Fitting a nanobody to a tetratricopeptide repeat protein

A bulky tryptophan, set among tyrosines, leucines and glutamates, marks a helical surface of the target, a tetratricopeptide repeat protein.

Target sequence: MRYEEFLSRYKDAYGAWELGTGDPRTALTALAELVPQIDDPDRQQTAIFLLGEWEAELSPETQERMSRASAVVADAQGASGSTEERIEQAEAAMRQVTAIAQETTDESEQYTLLALNEPLALLVDSWRAEP

Starting nanobody: EVQLVESGGGLVQPGGSLRLSCAASGFDLFLYPMSWVRQAPGKGLEWVSYISPRGSWKNYADSVKGRFTISRDNSKNTLYLQMNSLRAEDTASYYCARYDYDVEGLDVWGQGTLVTVSS

Modelled complex:
């Protein structure tokens, strides 16, 4: 199937849930069965990520992992000290986020959590490039 | 063609407010985590804010927390940054950027919009 067709079905199901007229677990199961039918393998990965984001809104366990990872990132961004001390704290935070991502075997959850390391990686690169 | 275009920058006095917009074309914003990144004159890139594809998760740099709000309107395919209580140190070019899983990083950037906070 074309990715645009998958995305249209996803948007319809998500919209129904927002209106209180759809069961999100049933919809997620049905959409997950469509992912292997997507013609483009790169778009299959995008679809997995998209389903994982919706799953996160429904799962207390994923919500707790996302909340902990977000707090780790926020604490590292508020770190004080020398540039080197701030870099060390950001790199430690990135390791903590990675460890949180490893608590689950769900690939979509892992990718969603690991995306939170990008703000920290960018910050470290910026600090190292300062004169 | 995949593009991001920022707008809404300008000159503003300290304590003022601006709302930046980031219009996406050629892809659905709904599918991607998005970030705002800024670069002060003569400085490196500083990450400002992150939002998940549906907006469930938002993060902010400590320097802007409580003053800036990231949001998205997926029906308009547009990302926003509401900036309140602006300070001189917020003077920078502001970029929106798309996170992509396949490259594990920010792969599409806008051209930037300049925000100047000055008396």
């Amino acid at each position: 199937m074309r990715y645009e067709e998958f995305l249209s079905r996803y948007k319809d199901a998500y919209g129904a849930w927002e209106l209180g007229t759809g069961d999100p677990r049933t919809a997620l199961t049905a959409l997950a069965e469509l992912v292997p039918q997507i013609d483009d393998p790169d778009r299959q990965q995008t679809a997995i990520f998209l389903l994982g984001e919706w799953e996160a809104e429904l799962s207390p366990e994923t919500q707790e992992r996302m909340s902990r990872a977000s707090a780790v990132v926020a604490d590292a961004q508020g770190a004080s000290g020398s540039t080197e001390e701030r870099i060390e704290q950001a790199e430690a935070a990135m390791r903590q986020v990675t460890a949180i991502a490893q608590e689950t075997t769900d690939e979509s959850e892992q990718y969603t959590l690991l995306a939170l390391n990008e703000p920290l990686a960018l910050l470290v690169d910026s600090w190292r490039a300062e004169p | 063609e995949v593009q991001l275009v920022e707008s809404g920058g300008g000159l503003v006095q300290p304590g003022g407010s601006l709302r930046l917009s980031c219009a996406a074309s050629g892809f659905d914003l709904f599918l991607y985590p998005m970030s705002w990144v800024r670069q002060a004159p003569g400085k490196g890139l500083e990450w400002v804010s992150y939002i998940s594809p549906r907006g469930s998760w938002k993060n902010y740099a400590d320097s802007v927390k409580g003053r800036f709000t990231i949001s998205r309107d997926n029906s308009k395919n547009t990302l926003y940054l509401q900036m309140n209580s602006l300070r001189a140190e917020d003077t920078a070019s502001y970029y929106c950027a798309r996170y992509d899983y396949d490259v594990e990083g920010l792969d599409v950037w806008g051209q930037g919009t300049l925000v100047t906070v000055s008396s």

All structures and binding outcomes here are computed, not measured. Each candidate is compared with the parent sequence, the best design so far. Numbering runs sequentially along each chain, and residues belong to the nanobody unless assigned to the target.

Problem: The starting nanobody has no reliable placement on the target. With leucine in place of Tyr32 and serine in place of Gly105, would binding suffer?

Solution: No, predicted binding improves, and both replacements are kept. Leu32 makes no lasting contact and Ser105 only grazes target Glu118, so the contacts leave the gain unexplained.

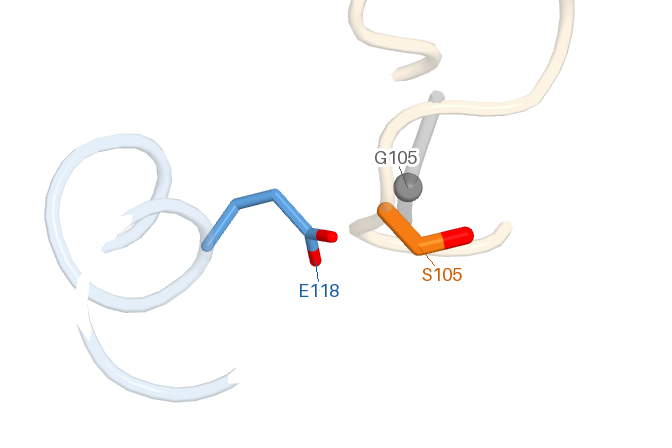
Serine (new, orange) in place of Gly105 (old, gray), with target Glu118 (blue). The close-ups each come from a single predicted structure, whose polar contacts are dashed; a bond that most other predictions lack is treated as absent in the text.

Problem: Trp57 rests against target Glu57, Thr62 and Met66, and Leu106 against target Glu118. Do serine in place of Trp57 and alanine in place of Leu106 damage binding?

Solution: They do; predicted binding suffers greatly, and the parent stays. No reliable complex emerges, perhaps because too much packing surface is lost at one or both positions.

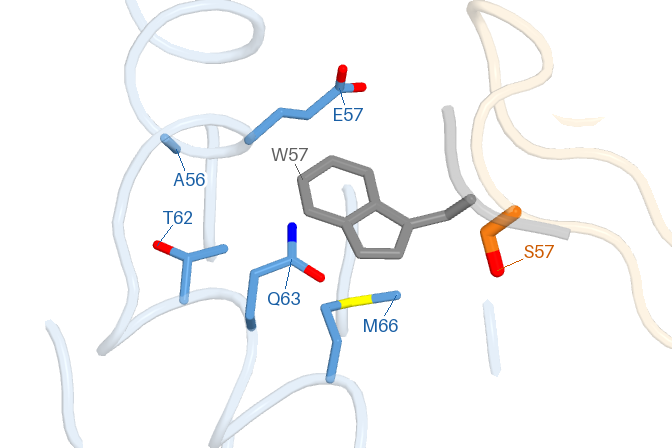
Serine in place of Trp57, with target Glu57, Thr62 and Met66.

Problem: This candidate has valine in place of Pro33, tyrosine in place of Trp57, methionine in place of Tyr99 and arginine in place of Tyr101. Pro33 lacks a steady partner, Trp57 covers the target's Met66 patch, Tyr99 meets target Ala115 and Glu118, and Tyr101 touches target Phe49 and Tyr111 while hydrogen-bonding to its Glu53. Does binding weaken or strengthen?

Solution: It is predicted to strengthen, and all four carry forward. Val33 and Met99 form backbone hydrogen bonds to target Tyr111, Arg101 makes a salt bridge with target Glu53, and Tyr57 retains target Met66. Tyr50 gains a hydrogen bond to the target's Thr112 backbone, while Leu45 loses one to target Ser126. A closer fit around target Tyr111 may explain the shared gain.

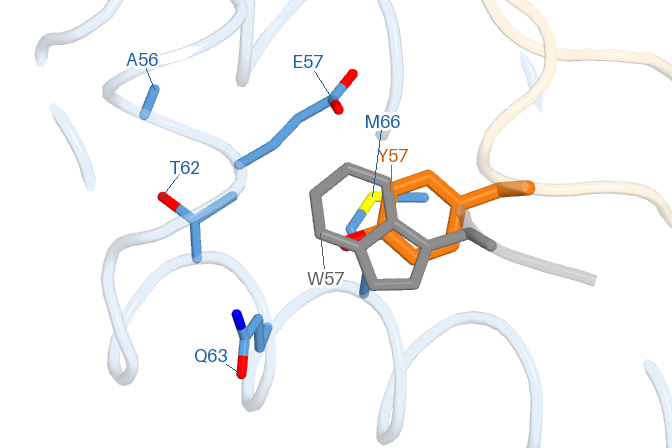
Tyrosine in place of Trp57, with target Glu57, Thr62 and Met66.

Problem: Leu106, in CDR3, lies against target Glu118. What does tyrosine in place of Leu106 do to the interaction?

Solution: It tightens the modelled interaction and is kept. The partner is unchanged, but the ring may cover more of the glutamate's carbon stem.

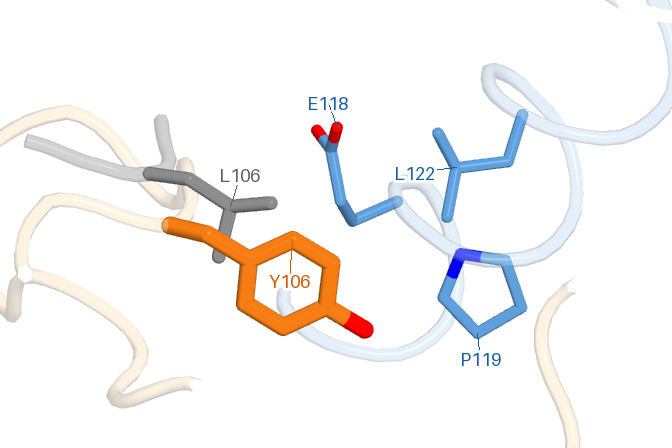
Tyrosine in place of Leu106, with target Glu118, Pro119 and Leu122.

Problem: Leu32, in CDR1, brushes target Tyr111. How does tyrosine in place of Leu32 affect complex formation?

Solution: It is predicted to have little effect, and the parent stays. Tyrosine makes the same glancing contact, suggesting that this side chain contributes little.

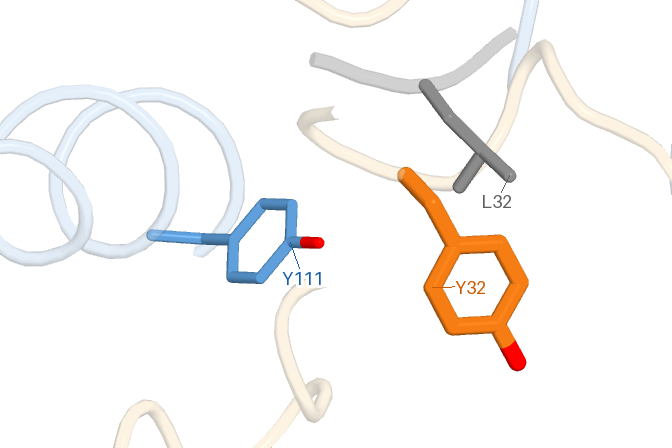
Tyrosine in place of Leu32, with target Tyr111.

Problem: Ser56, in CDR2, hydrogen-bonds to target Tyr14 and Glu57. Is glutamine in place of Ser56 helpful, harmful or neutral?

Solution: Neutral in the prediction, so serine stays. Glutamine leans on target Trp17 instead, possibly offsetting the lost bonds.

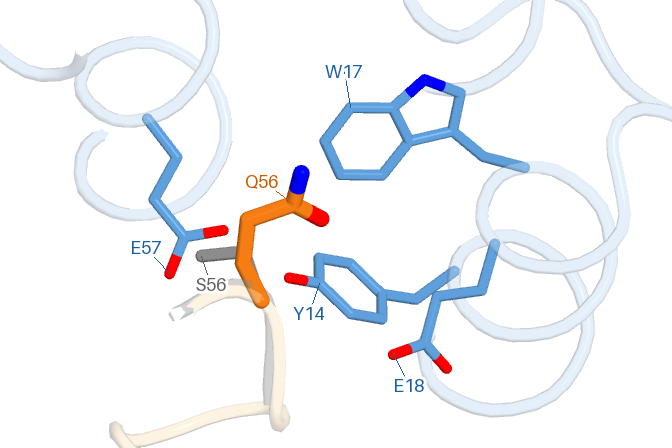
Glutamine in place of Ser56, with target Tyr14, Trp17 and Glu57.

Problem: Asp28, in CDR1, forms a salt bridge with target Lys11. With tyrosine in place of Asp28, would binding suffer?

Solution: Yes, predicted binding suffers, and aspartate stays. The ring reaches target Tyr3, Leu7 and Arg43, but this packing apparently cannot replace a negative charge beside basic residues.

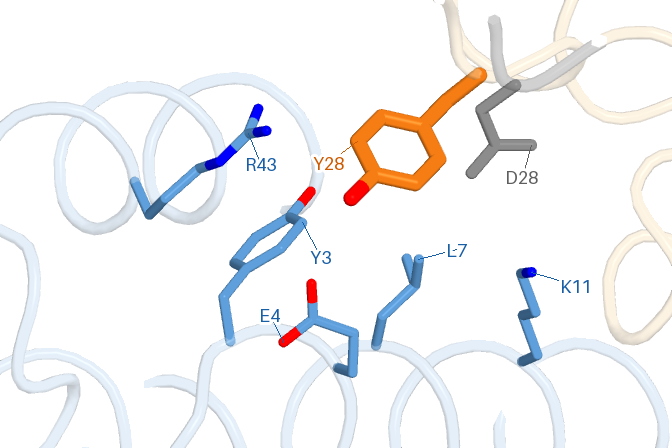
Tyrosine in place of Asp28, with target Tyr3, Leu7, Lys11 and Arg43.

Problem: Gly55 skims target Glu18, Ser56 bonds to target Tyr14 and Glu57, and Asp100 grazes target Tyr111. Do leucine in place of Gly55, asparagine in place of Ser56 and glycine in place of Asp100 damage binding?

Solution: They do in the model, and none is kept. Leu55 finds no steady partner, while Asn56 and Gly100 preserve the old contacts. That explains little; removing and adding glycines may alter loop flexibility.

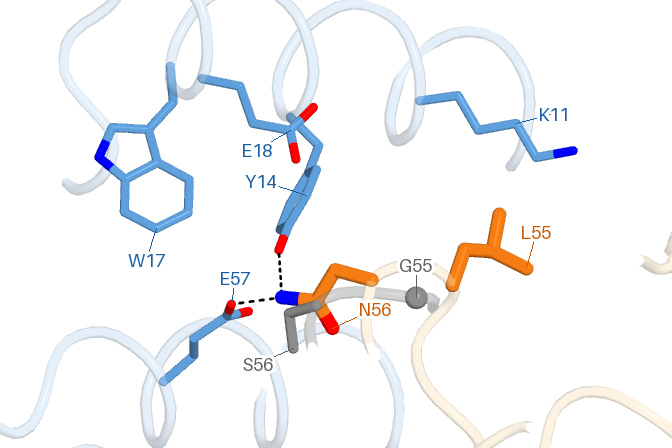
Leucine in place of Gly55 and asparagine in place of Ser56, with target Tyr14, Glu18 and Glu57.

Problem: Phe30 nestles against target Tyr10, Lys11 and Tyr14, while Arg101 pairs with target Glu53 and touches its Tyr111. Do tyrosine in place of Phe30 and lysine in place of Arg101 weaken or strengthen binding?

Solution: They weaken predicted binding and are dropped. Tyr30 shifts to target Leu7 and Leu50, and Lys101 loses the salt bridge, merely brushing target Tyr111. Either conservative replacement could be responsible.

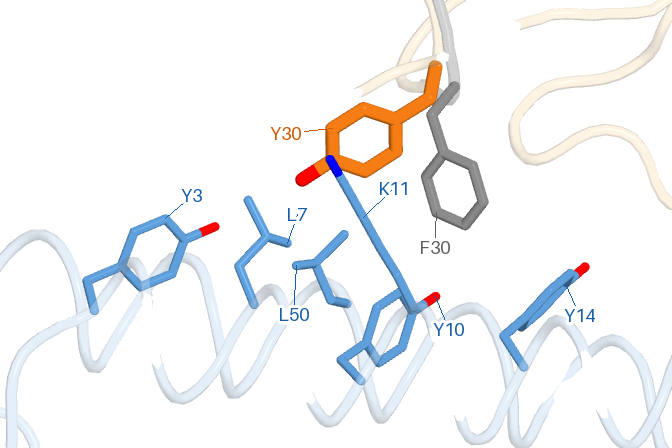
Tyrosine in place of Phe30, with target Leu7, Tyr10, Tyr14 and Leu50.

Problem: Asp28, Phe30 and Arg101 hold the contacts just described, and Asn59 hydrogen-bonds to target Ser70. How do glutamine in place of Asp28, leucine in place of Phe30, proline in place of Asn59 and lysine in place of Arg101 affect complex formation?

Solution: It is predicted to be strongly disfavoured, and the parent stays. The nanobody finds no dependable placement, plausibly because salt bridges and hydrogen bonding are disturbed together.

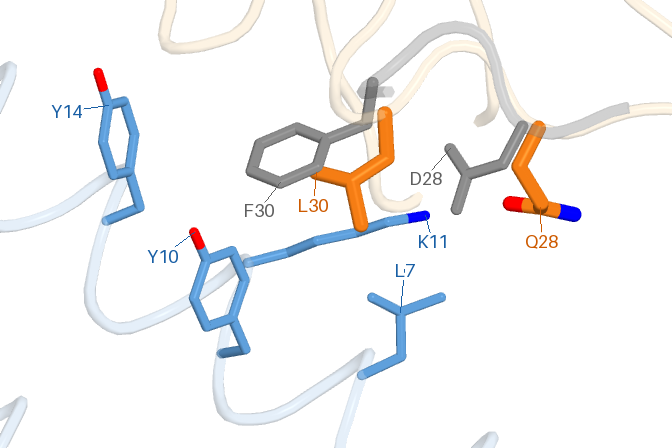
Leucine in place of Phe30 and glutamine in place of Asp28, overlaid on the parent's pose, with target Tyr10, Lys11 and Tyr14.

Problem: Leu29 has no steady partner, Leu32 grazes target Tyr111, and Tyr50 bonds to the target's Thr112 backbone while covering its Ala115 and Leu116. Are phenylalanine in place of Leu29, tyrosine in place of Leu32 and threonine in place of Tyr50 helpful, harmful or neutral?

Solution: Helpful in the prediction, and all three are kept. Positions 29 and 32 gain no contacts, and Thr50 only skims target Leu116 and Pro119. Elsewhere, Trp47, Tyr60 and Val103 gain target Val73, Gln77 and Tyr111 respectively, although Ser56's bond to target Tyr14 is among the losses. The nanobody may be settling differently, bringing its framework into play.

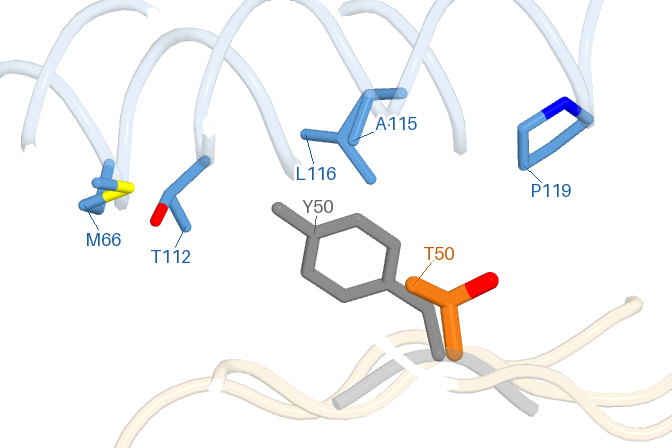
Threonine in place of Tyr50, with target Thr112, Ala115, Leu116 and Pro119.

Problem: Ser56 hydrogen-bonds to target Glu57, and Ser105 brushes target Glu118. With lysine in place of Ser56 and aspartate in place of Ser105, would binding suffer?

Solution: No, predicted binding holds steady, and the parent stays. Lys56 bonds to the backbone of target Glu57, Arg54 loses its salt bridge to that residue, and Asp105 sits near like-charged target Glu118. The contacts do not explain this tolerance.

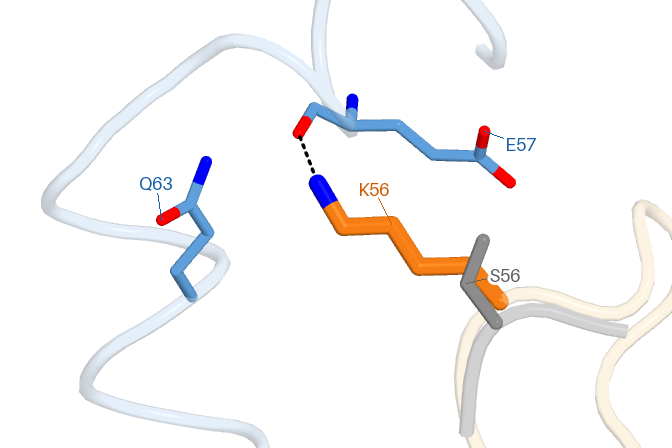
Lysine in place of Ser56, with target Glu57 and Gln63.

Problem: Tyr57, in CDR2, rests on target Met66. Does tryptophan in place of Tyr57 damage binding?

Solution: It doesn't; predicted binding is stable, and tyrosine stays. Tryptophan also reaches target Ala69, Thr112, Leu113 and Leu116, and hydrogen-bonds to the target's Ser70 and Met66 backbone. Extra contact here apparently adds little.

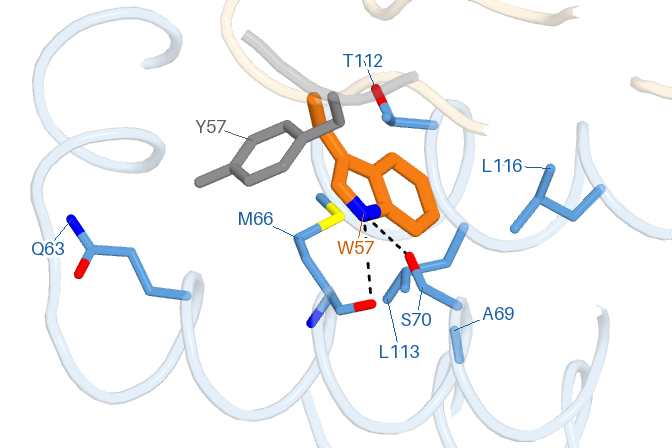
Tryptophan in place of Tyr57, with target Met66, Ser70 and Leu116.

Problem: Ser52 grazes target Thr112, and Tyr106 lies on target Glu118. Arg54 hydrogen-bonds to target Tyr10 and Tyr14, lies against its Trp54 and pairs with its Glu57. What do aspartate in place of Ser52, lysine in place of Arg54 and serine in place of Tyr106 do to the interaction?

Solution: They greatly loosen the modelled interaction and are dropped. Asp52 approaches like-charged target Glu57, Lys54 hardly reaches arginine's partners, and Ser106 trades packing for a hydrogen bond to target Glu118. Each may contribute, as may lost contacts with target Ser70, Val73 and Gln77.

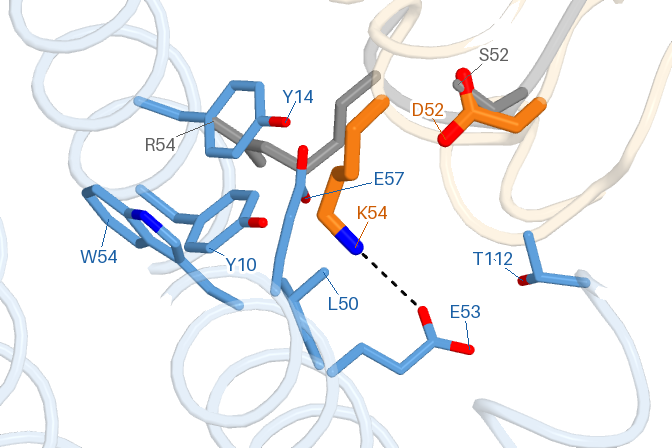
Lysine in place of Arg54 and aspartate in place of Ser52, with target Tyr10, Tyr14, Trp54 and Glu57.

Problem: Phe30 now meets target Leu50, Val33 bonds to target Tyr111, Ser52 skims target Thr112, and Asn59 bonds to target Ser70. How do valine in place of Phe30, asparagine in place of Val33, glutamate in place of Ser52 and threonine in place of Asn59 affect complex formation?

Solution: It is predicted to be strongly disfavoured, and none is kept. No trustworthy arrangement emerges. Polarity at a packing position and added acid near an acidic patch are possible causes.

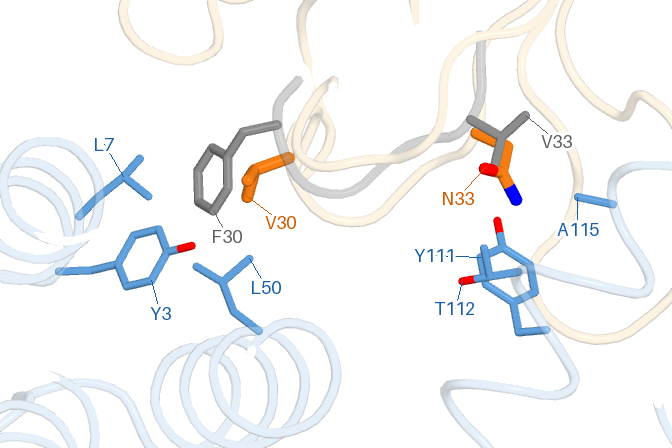
Valine in place of Phe30 and asparagine in place of Val33, with target Leu50, Tyr111 and Ala115.

Problem: Phe30 touches target Leu50, and Tyr57 touches target Met66. Are leucine in place of Phe30 and threonine in place of Tyr57 helpful, harmful or neutral?

Solution: Neutral in the prediction, and the parent stays. Both smaller residues keep those partners, suggesting that neither position requires a ring.

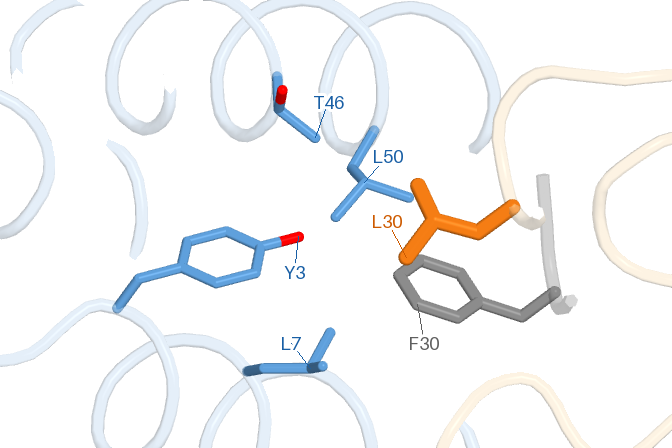
Leucine in place of Phe30, with target Thr46 and Leu50.

The best design overall is the candidate that introduces Thr50. Its interface is modelled with confidence, and it is predicted to bind far better than the start.

Final nanobody: EVQLVESGGGLVQPGGSLRLSCAASGFDFFLYVMSWVRQAPGKGLEWVSTISPRGSYKNYADSVKGRFTISRDNSKNTLYLQMNSLRAEDTASYYCARMDRDVESYDVWGQGTLVTVSS

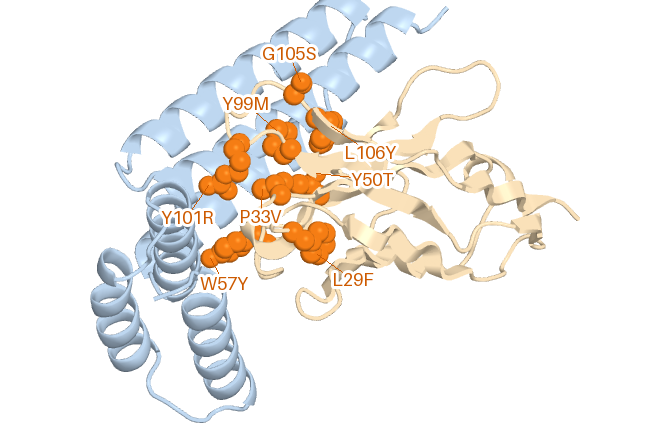
The final complex, with the target pale blue, the nanobody pale orange and side chains that differ from the start as orange spheres.

The predictions favour a binder that surrounds target Tyr111 and Ala115 with nonpolar side chains, here Val33, Met99 and Val103, with backbone hydrogen bonds from the first two and Arg101 alongside. They favour tyrosine over leucine at 106, and an acid at 28, which finally pairs with target Arg43. Arg54 suits the target's aromatic and acidic patch, while Trp47, Asn59, Tyr60 and Asp62 extend the interface along target Ser70, Val73 and Gln77.

Positions 32, 56 and 57 tolerate some variety, and position 30 accepts leucine. Tyrosine at 28 is disfavoured. So, on evidence from combined replacements only, are acids at 52, lysine at 54 or 101, small residues at 106, and the loss of Val33 or Asn59.